Researcher: The target is a CBS domain protein with this sequence: MRVRNVMSTDVLAIDAEESVRDAVGRMLDRETGSVVVEKDGNPAGILTKVDVMTAGHEHDRPLSEIPVYAAASHPLITVEPSATVRAAAARMFDYGVHHLPVADGLDLVGVVTATDLLEAQDDLLREAHETDERRTEWED

The starting design is a 68-residue minibinder: SRTKQELINRLKELQEEAKDDPFLLKMAEDTEAYVRLVSDEEFDKDTSFLQTTRVIIEFIEDILKRLQ

Predicted starting complex, target first:
Amino acid sequence: MRVRNVMSTDVLAIDAEESVRDAVGRMLDRETGSVVVEKDGNPAGILTKVDVMTAGHEHDRPLSEIPVYAAASHPLITVEPSATVRAAAARMFDYGVHHLPVADGLDLVGVVTATDLLEAQDDLLREAHETDERRTEWED
Amino acid sequence: SRTKQELINRLKELQEEAKDDPFLLKMAEDTEAYVRLVSDEEFDKDTSFLQTTRVIIEFIEDILKRLQ
Repeated sequence: MRVRNVMSTDVLAIDAEESVRDAVGRMLDRETGSVVVEKDGNPAGILTKVDVMTAGHEHDRPLSEIPVYAAASHPLITVEPSATVRAAAARMFDYGVHHLPVADGLDLVGVVTATDLLEAQDDLLREAHETDERRTEWED
Repeated sequence: SRTKQELINRLKELQEEAKDDPFLLKMAEDTEAYVRLVSDEEFDKDTSFLQTTRVIIEFIEDILKRLQ
């Protein structure tokens, strides 16, 4: 299973110089927990709900006065769409991140989350369990 | 890696240049921290680390120029 098979491709984006308030408005409108931050169409970060809360706490200023680039997590840690979900999970573990922008070169094509990977694994395990249910009845 | 160290050095210079702008300072500091998490071997093997770091450096440089 590849990252492209489990990633979200409905990527919400915002320019890095817009305000955190504007980013929150877009998150609420789309009912999404993250937005990719761009400069001239290039990924420069990702802003999550936790990042918004952290920025509000750390800066103690109106969200309209905080530029997105000051609050965002940077997308230095990315994954290719052709990568396996196991490789994506390994990157999340190795770098302590729960969201990976999915990049083909500098082109952002999606976002994959730890939840996406867990749901994909659960689907595979569910399929295996359906096969094993006949065997489990024996072993009881 | 020589290239990784050059990027770290540039990010440290940008921290001085941005010392009076707390938002740019934080961005430069956070970027340096992320670059240091990646081992020299991985940095050299995966060019995406170089590419994304350069985008961020160029962004900080662009903002600093406009503030002058």

Where does it sit?

Modeller: Binder helices 2 and 4 cover a patch that includes target Y69, H74 and L76. Around it, binder D46, D62 and R66 form salt bridges with target R91, K39 and E17, respectively. All structures and outcomes here are computed predictions, untested by experiment.

Researcher: Each round alters the best design so far, the parent sequence. What does M27T/V38Y do?

Modeller: Predicted binding is weaker. In the parent, binder M27 touches target Y69 and H74, and loop residue V38 meets target Y95. The variant cannot be placed reliably, and neither change can be blamed alone.

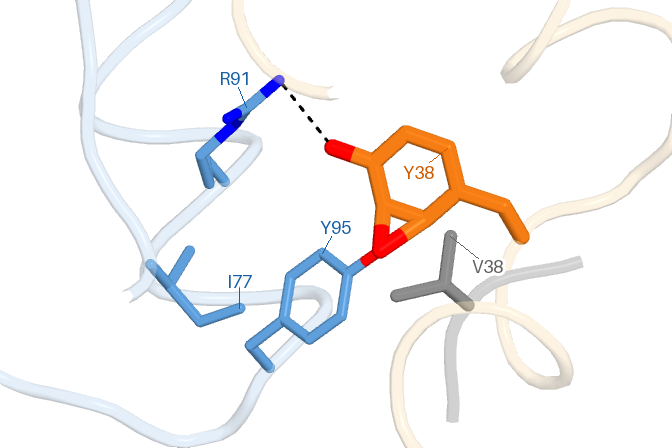
V38Y near target I77, R91 and Y95, with the old side chain gray, the new one orange and target residues blue. In every panel, a dashed line is a polar contact in that particular model; only those that persist from model to model count as bonds in the text.

Researcher: And T52F, on helix 4?

Modeller: It weakens predicted binding. Binder T52 rests against target L76, where a phenyl ring may be too bulky, though the variant's position is too uncertain to tell.

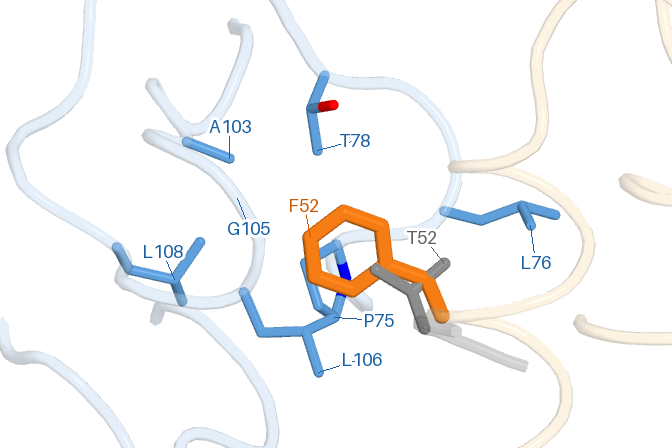
T52F with target P75, L76 and L106.

Researcher: What about L24F/D62E?

Modeller: Binding is predicted to be weaker. Both changes enlarge an interface residue: binder L24 touches target Y69, and binder D62 pairs with target K39. No dependable complex emerges to show which matters.

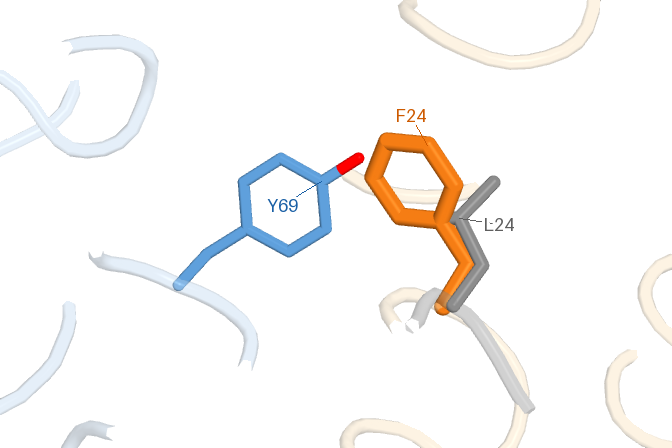
L24F beside target Y69, with the variant laid onto the earlier design's pose.

Researcher: How does I63S fare?

Modeller: Predicted binding weakens. Binder I63 lies against target E17. A small, polar serine may give up that packing, but its contacts are uncertain.

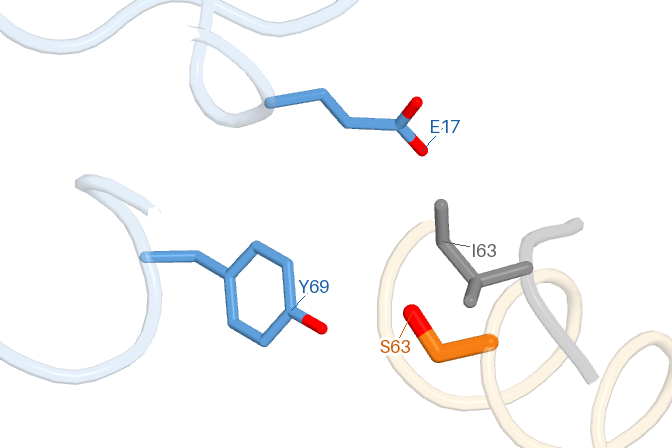
I63S near target E17 and Y69.

Researcher: And L24M?

Modeller: It gives weaker predicted binding, again without a trustworthy placement. Leucine's compact, branched shape may suit target Y69 better than flexible methionine does.

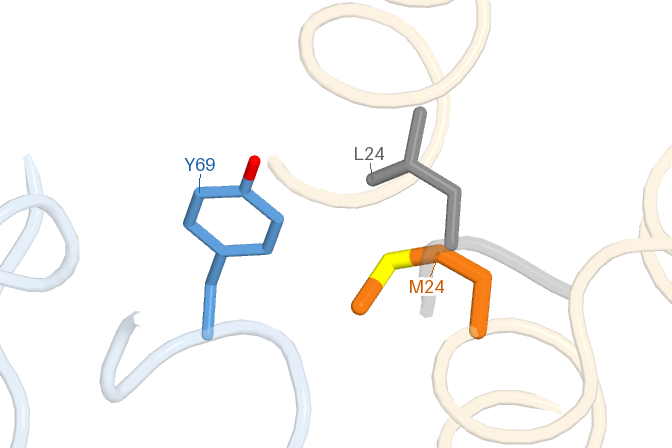
L24M beside target Y69.

Researcher: What happens with S48M?

Modeller: Predicted binding is much stronger, and this becomes the parent sequence. On helix 4, serine only grazes target T78, whereas methionine reaches target L76, A103, L106 and L108. Covering that hydrophobic cluster probably explains the gain. Binder T31 and F49 also pick up target P75, and binder T47 meets target L106.

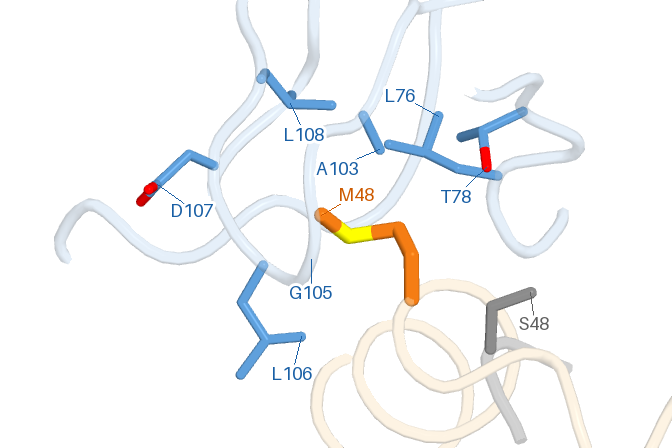
S48M among target L76, T78, A103, L106 and L108.

Researcher: What does M27F/Q51E do from there?

Modeller: It makes predicted binding weaker. Binder M27 touches target Y69 in this parent, and phenylalanine adds target H74. Binder position 51 stays against target L106, but now puts a charge beside it. Elsewhere, binder K26 gains a salt bridge to target E58, while binder L24 loses target Y69, and binder V55 and D62 lose target K39. Those losses may outweigh the gains, and either change could be responsible.

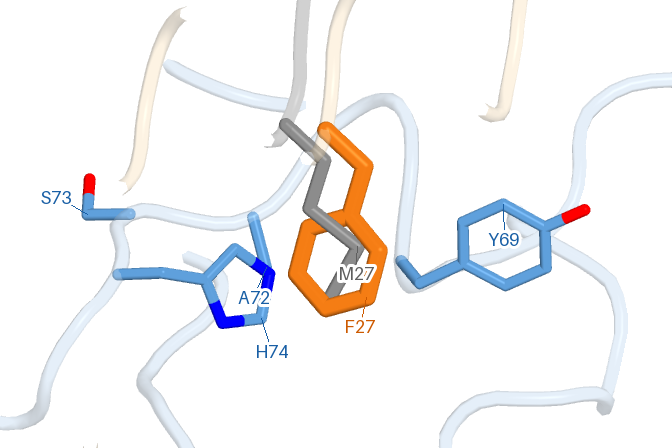
M27F near target Y69 and H74.

Researcher: And F23L/V55M?

Modeller: Predicted binding is much weaker. On helix 2, binder F23 touches target H59, P67, Y69 and A70, of which leucine keeps H59 and A70. On helix 4, methionine meets target K39 and N42 just as valine does. This round alone cannot separate the changes.

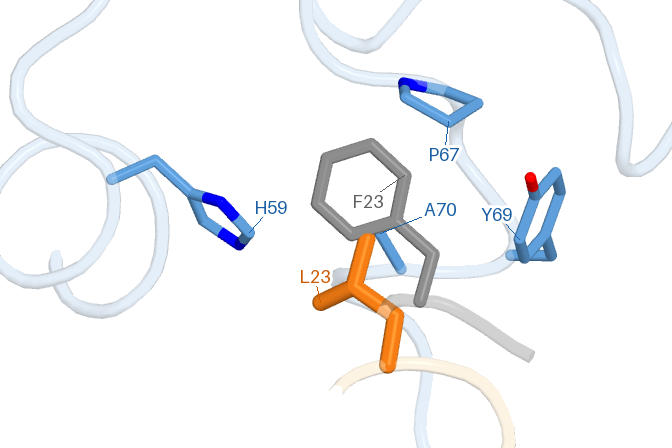
F23L with target H59, P67, Y69 and A70.

Researcher: What about F23L/L67K?

Modeller: This pair strengthens predicted binding, and both changes carry forward. Binder L23 keeps target P67 and A70, while binder position 67 has no lasting target contact before or after, so contacts don't explain the gain. Lysine may suit an exposed helix end. The result also points to V55M as the likely problem in the previous round.

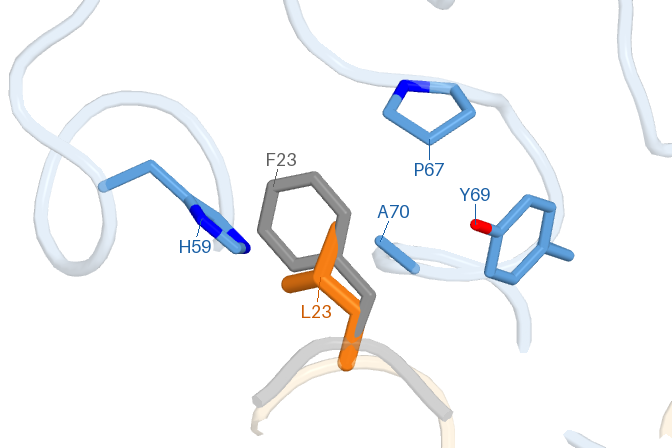
F23L beside target H59, P67, Y69 and A70.

Researcher: How does I63W do?

Modeller: Binding is predicted to be far weaker. Binder I63 now touches target Y69, and tryptophan reaches target E17 as well. Other contacts shift, with binder L23 trading target P67 for Y69, which suggests that the large ring disturbs how the binder sits.

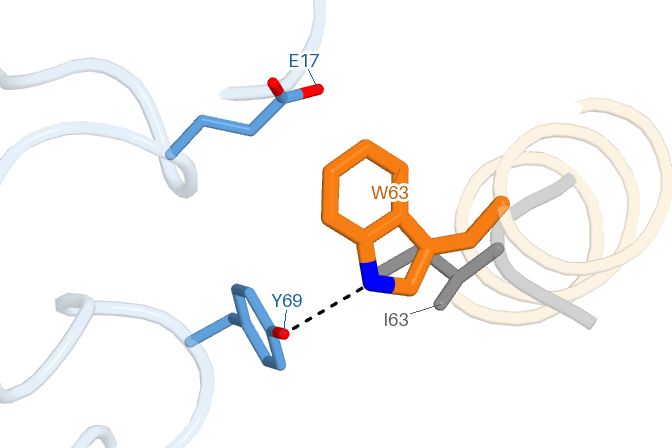
I63W near target E17 and Y69.

Researcher: And Y34R, on helix 2?

Modeller: Predicted binding is stronger, so R34 joins the parent sequence. Tyrosine lies against target H74 and P75. Arginine lies against target P75 and I77 and hydrogen-bonds to the P75 backbone. Its long chain and hydrogen-donating tip plausibly suit nonpolar side chains beside an available carbonyl.

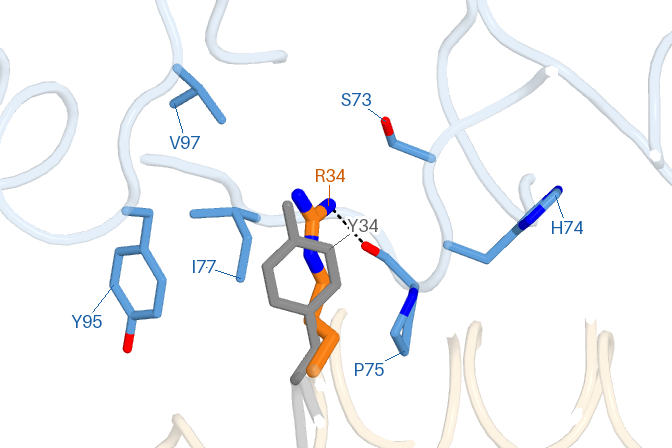
Y34R with target H74, P75 and I77.

Researcher: What does I56N do?

Modeller: Predicted binding is about the same, and the parent keeps I56. This helix 4 isoleucine contacts target A44, H74 and P75. Asparagine loses P75 but hydrogen-bonds to H74 and the A44 backbone, which may offset the cost of placing a polar group in the interface.

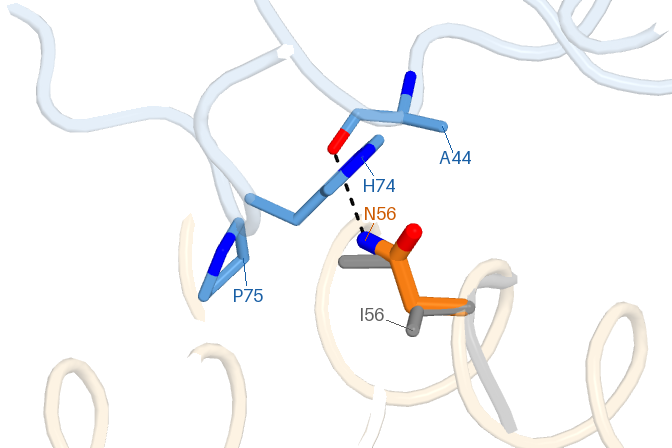
I56N among target A44, H74 and P75.

Researcher: And F59I/K67L?

Modeller: Together they weaken predicted binding. Binder F59, on helix 4, spans target A16, E17, K39 and Y69, while isoleucine keeps only K39. Binder position 67 still makes no stable contact. The lost ring is a possible cause, but this pair doesn't isolate it.

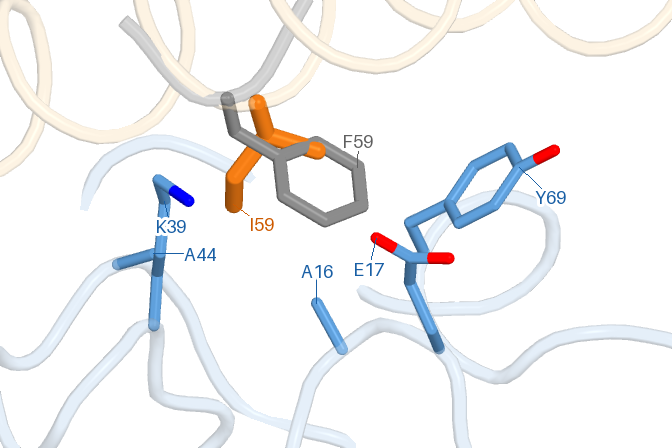
F59I near target A16, E17, K39 and Y69.

Researcher: What about L23A?

Modeller: Predicted binding comes out weaker. Alanine is apparently too short to reach target P67 and A70 as leucine does, and it finds no steady replacement.

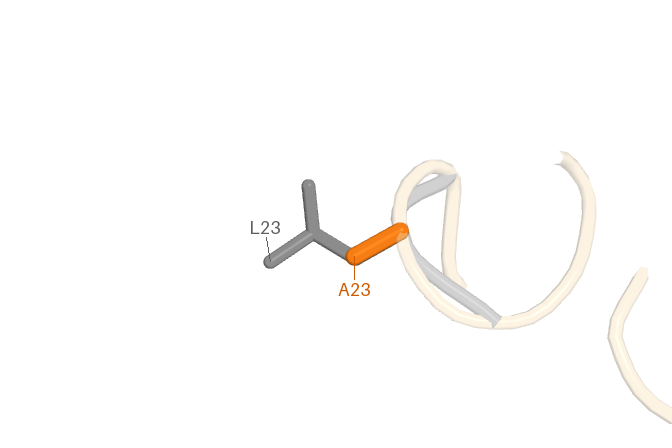
L23A, with the old binder laid onto the new pose and no target residue close enough to draw.

Researcher: And F59I by itself?

Modeller: Predicted binding hardly changes, so F59 stays. Isoleucine keeps target A16 and K39 but loses E17 and Y69. New contacts from binder E58 to target K39 and binder I63 to target E17 may compensate. This suggests that K67L causes the loss in the earlier pair, despite lacking a steady target contact.

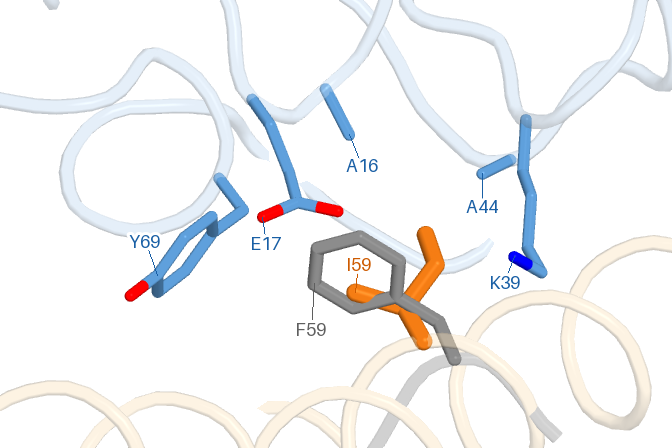
F59I with target A16, E17, K39 and Y69.

Researcher: How does R34H compare?

Modeller: It leaves predicted binding roughly level, and R34 is retained. Histidine gives up arginine's contacts with target P75 and I77 but hydrogen-bonds to the backbone of target H74. Both residues make a backbone bond that tyrosine lacks, so that bond may matter more than charge.

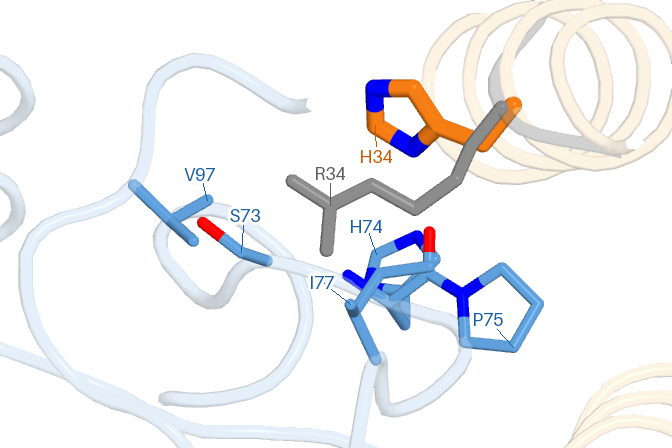
R34H near target H74, P75 and I77.

Researcher: Which design is best overall?

Modeller: The one carrying F23L/Y34R/S48M/L67K, with a confidently modelled interface and much stronger predicted binding than the start. Its sequence is: SRTKQELINRLKELQEEAKDDPLLLKMAEDTEARVRLVSDEEFDKDTMFLQTTRVIIEFIEDILKRKQ

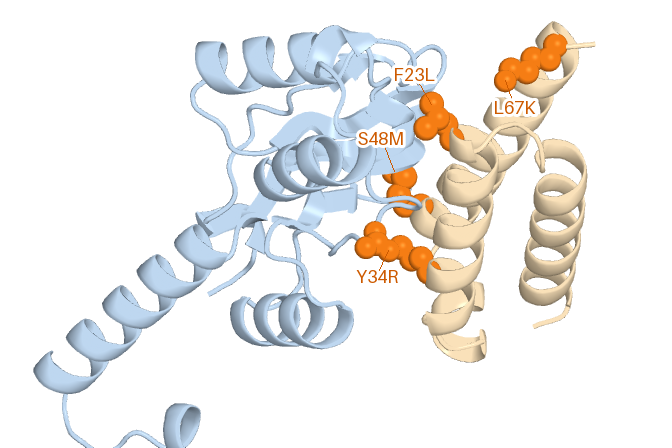
The whole final complex, with the target pale blue, the binder pale orange and side chains that differ from the start as orange spheres.

Researcher: What does this target want from a binder?

Modeller: Above all, the predictions favor a long hydrophobic side chain at binder position 48, reaching target A103, L106 and L108. At binder 34 they favor a hydrogen bond to the target backbone at H74 or P75. Binder L23, L24, M27 and I63 supply nonpolar packing around target Y69 and A70, bordered by salt bridges to target E17, K39 and R91. Binder 56 tolerates asparagine, 59 tolerates isoleucine, and 67 seems to prefer lysine to leucine.

On the binder, the predictions disfavor alanine at 23, methionine at 24, phenylalanine at 52, and either serine or tryptophan at 63. Methionine at 55 is probably also worth avoiding, though that inference rests on paired changes.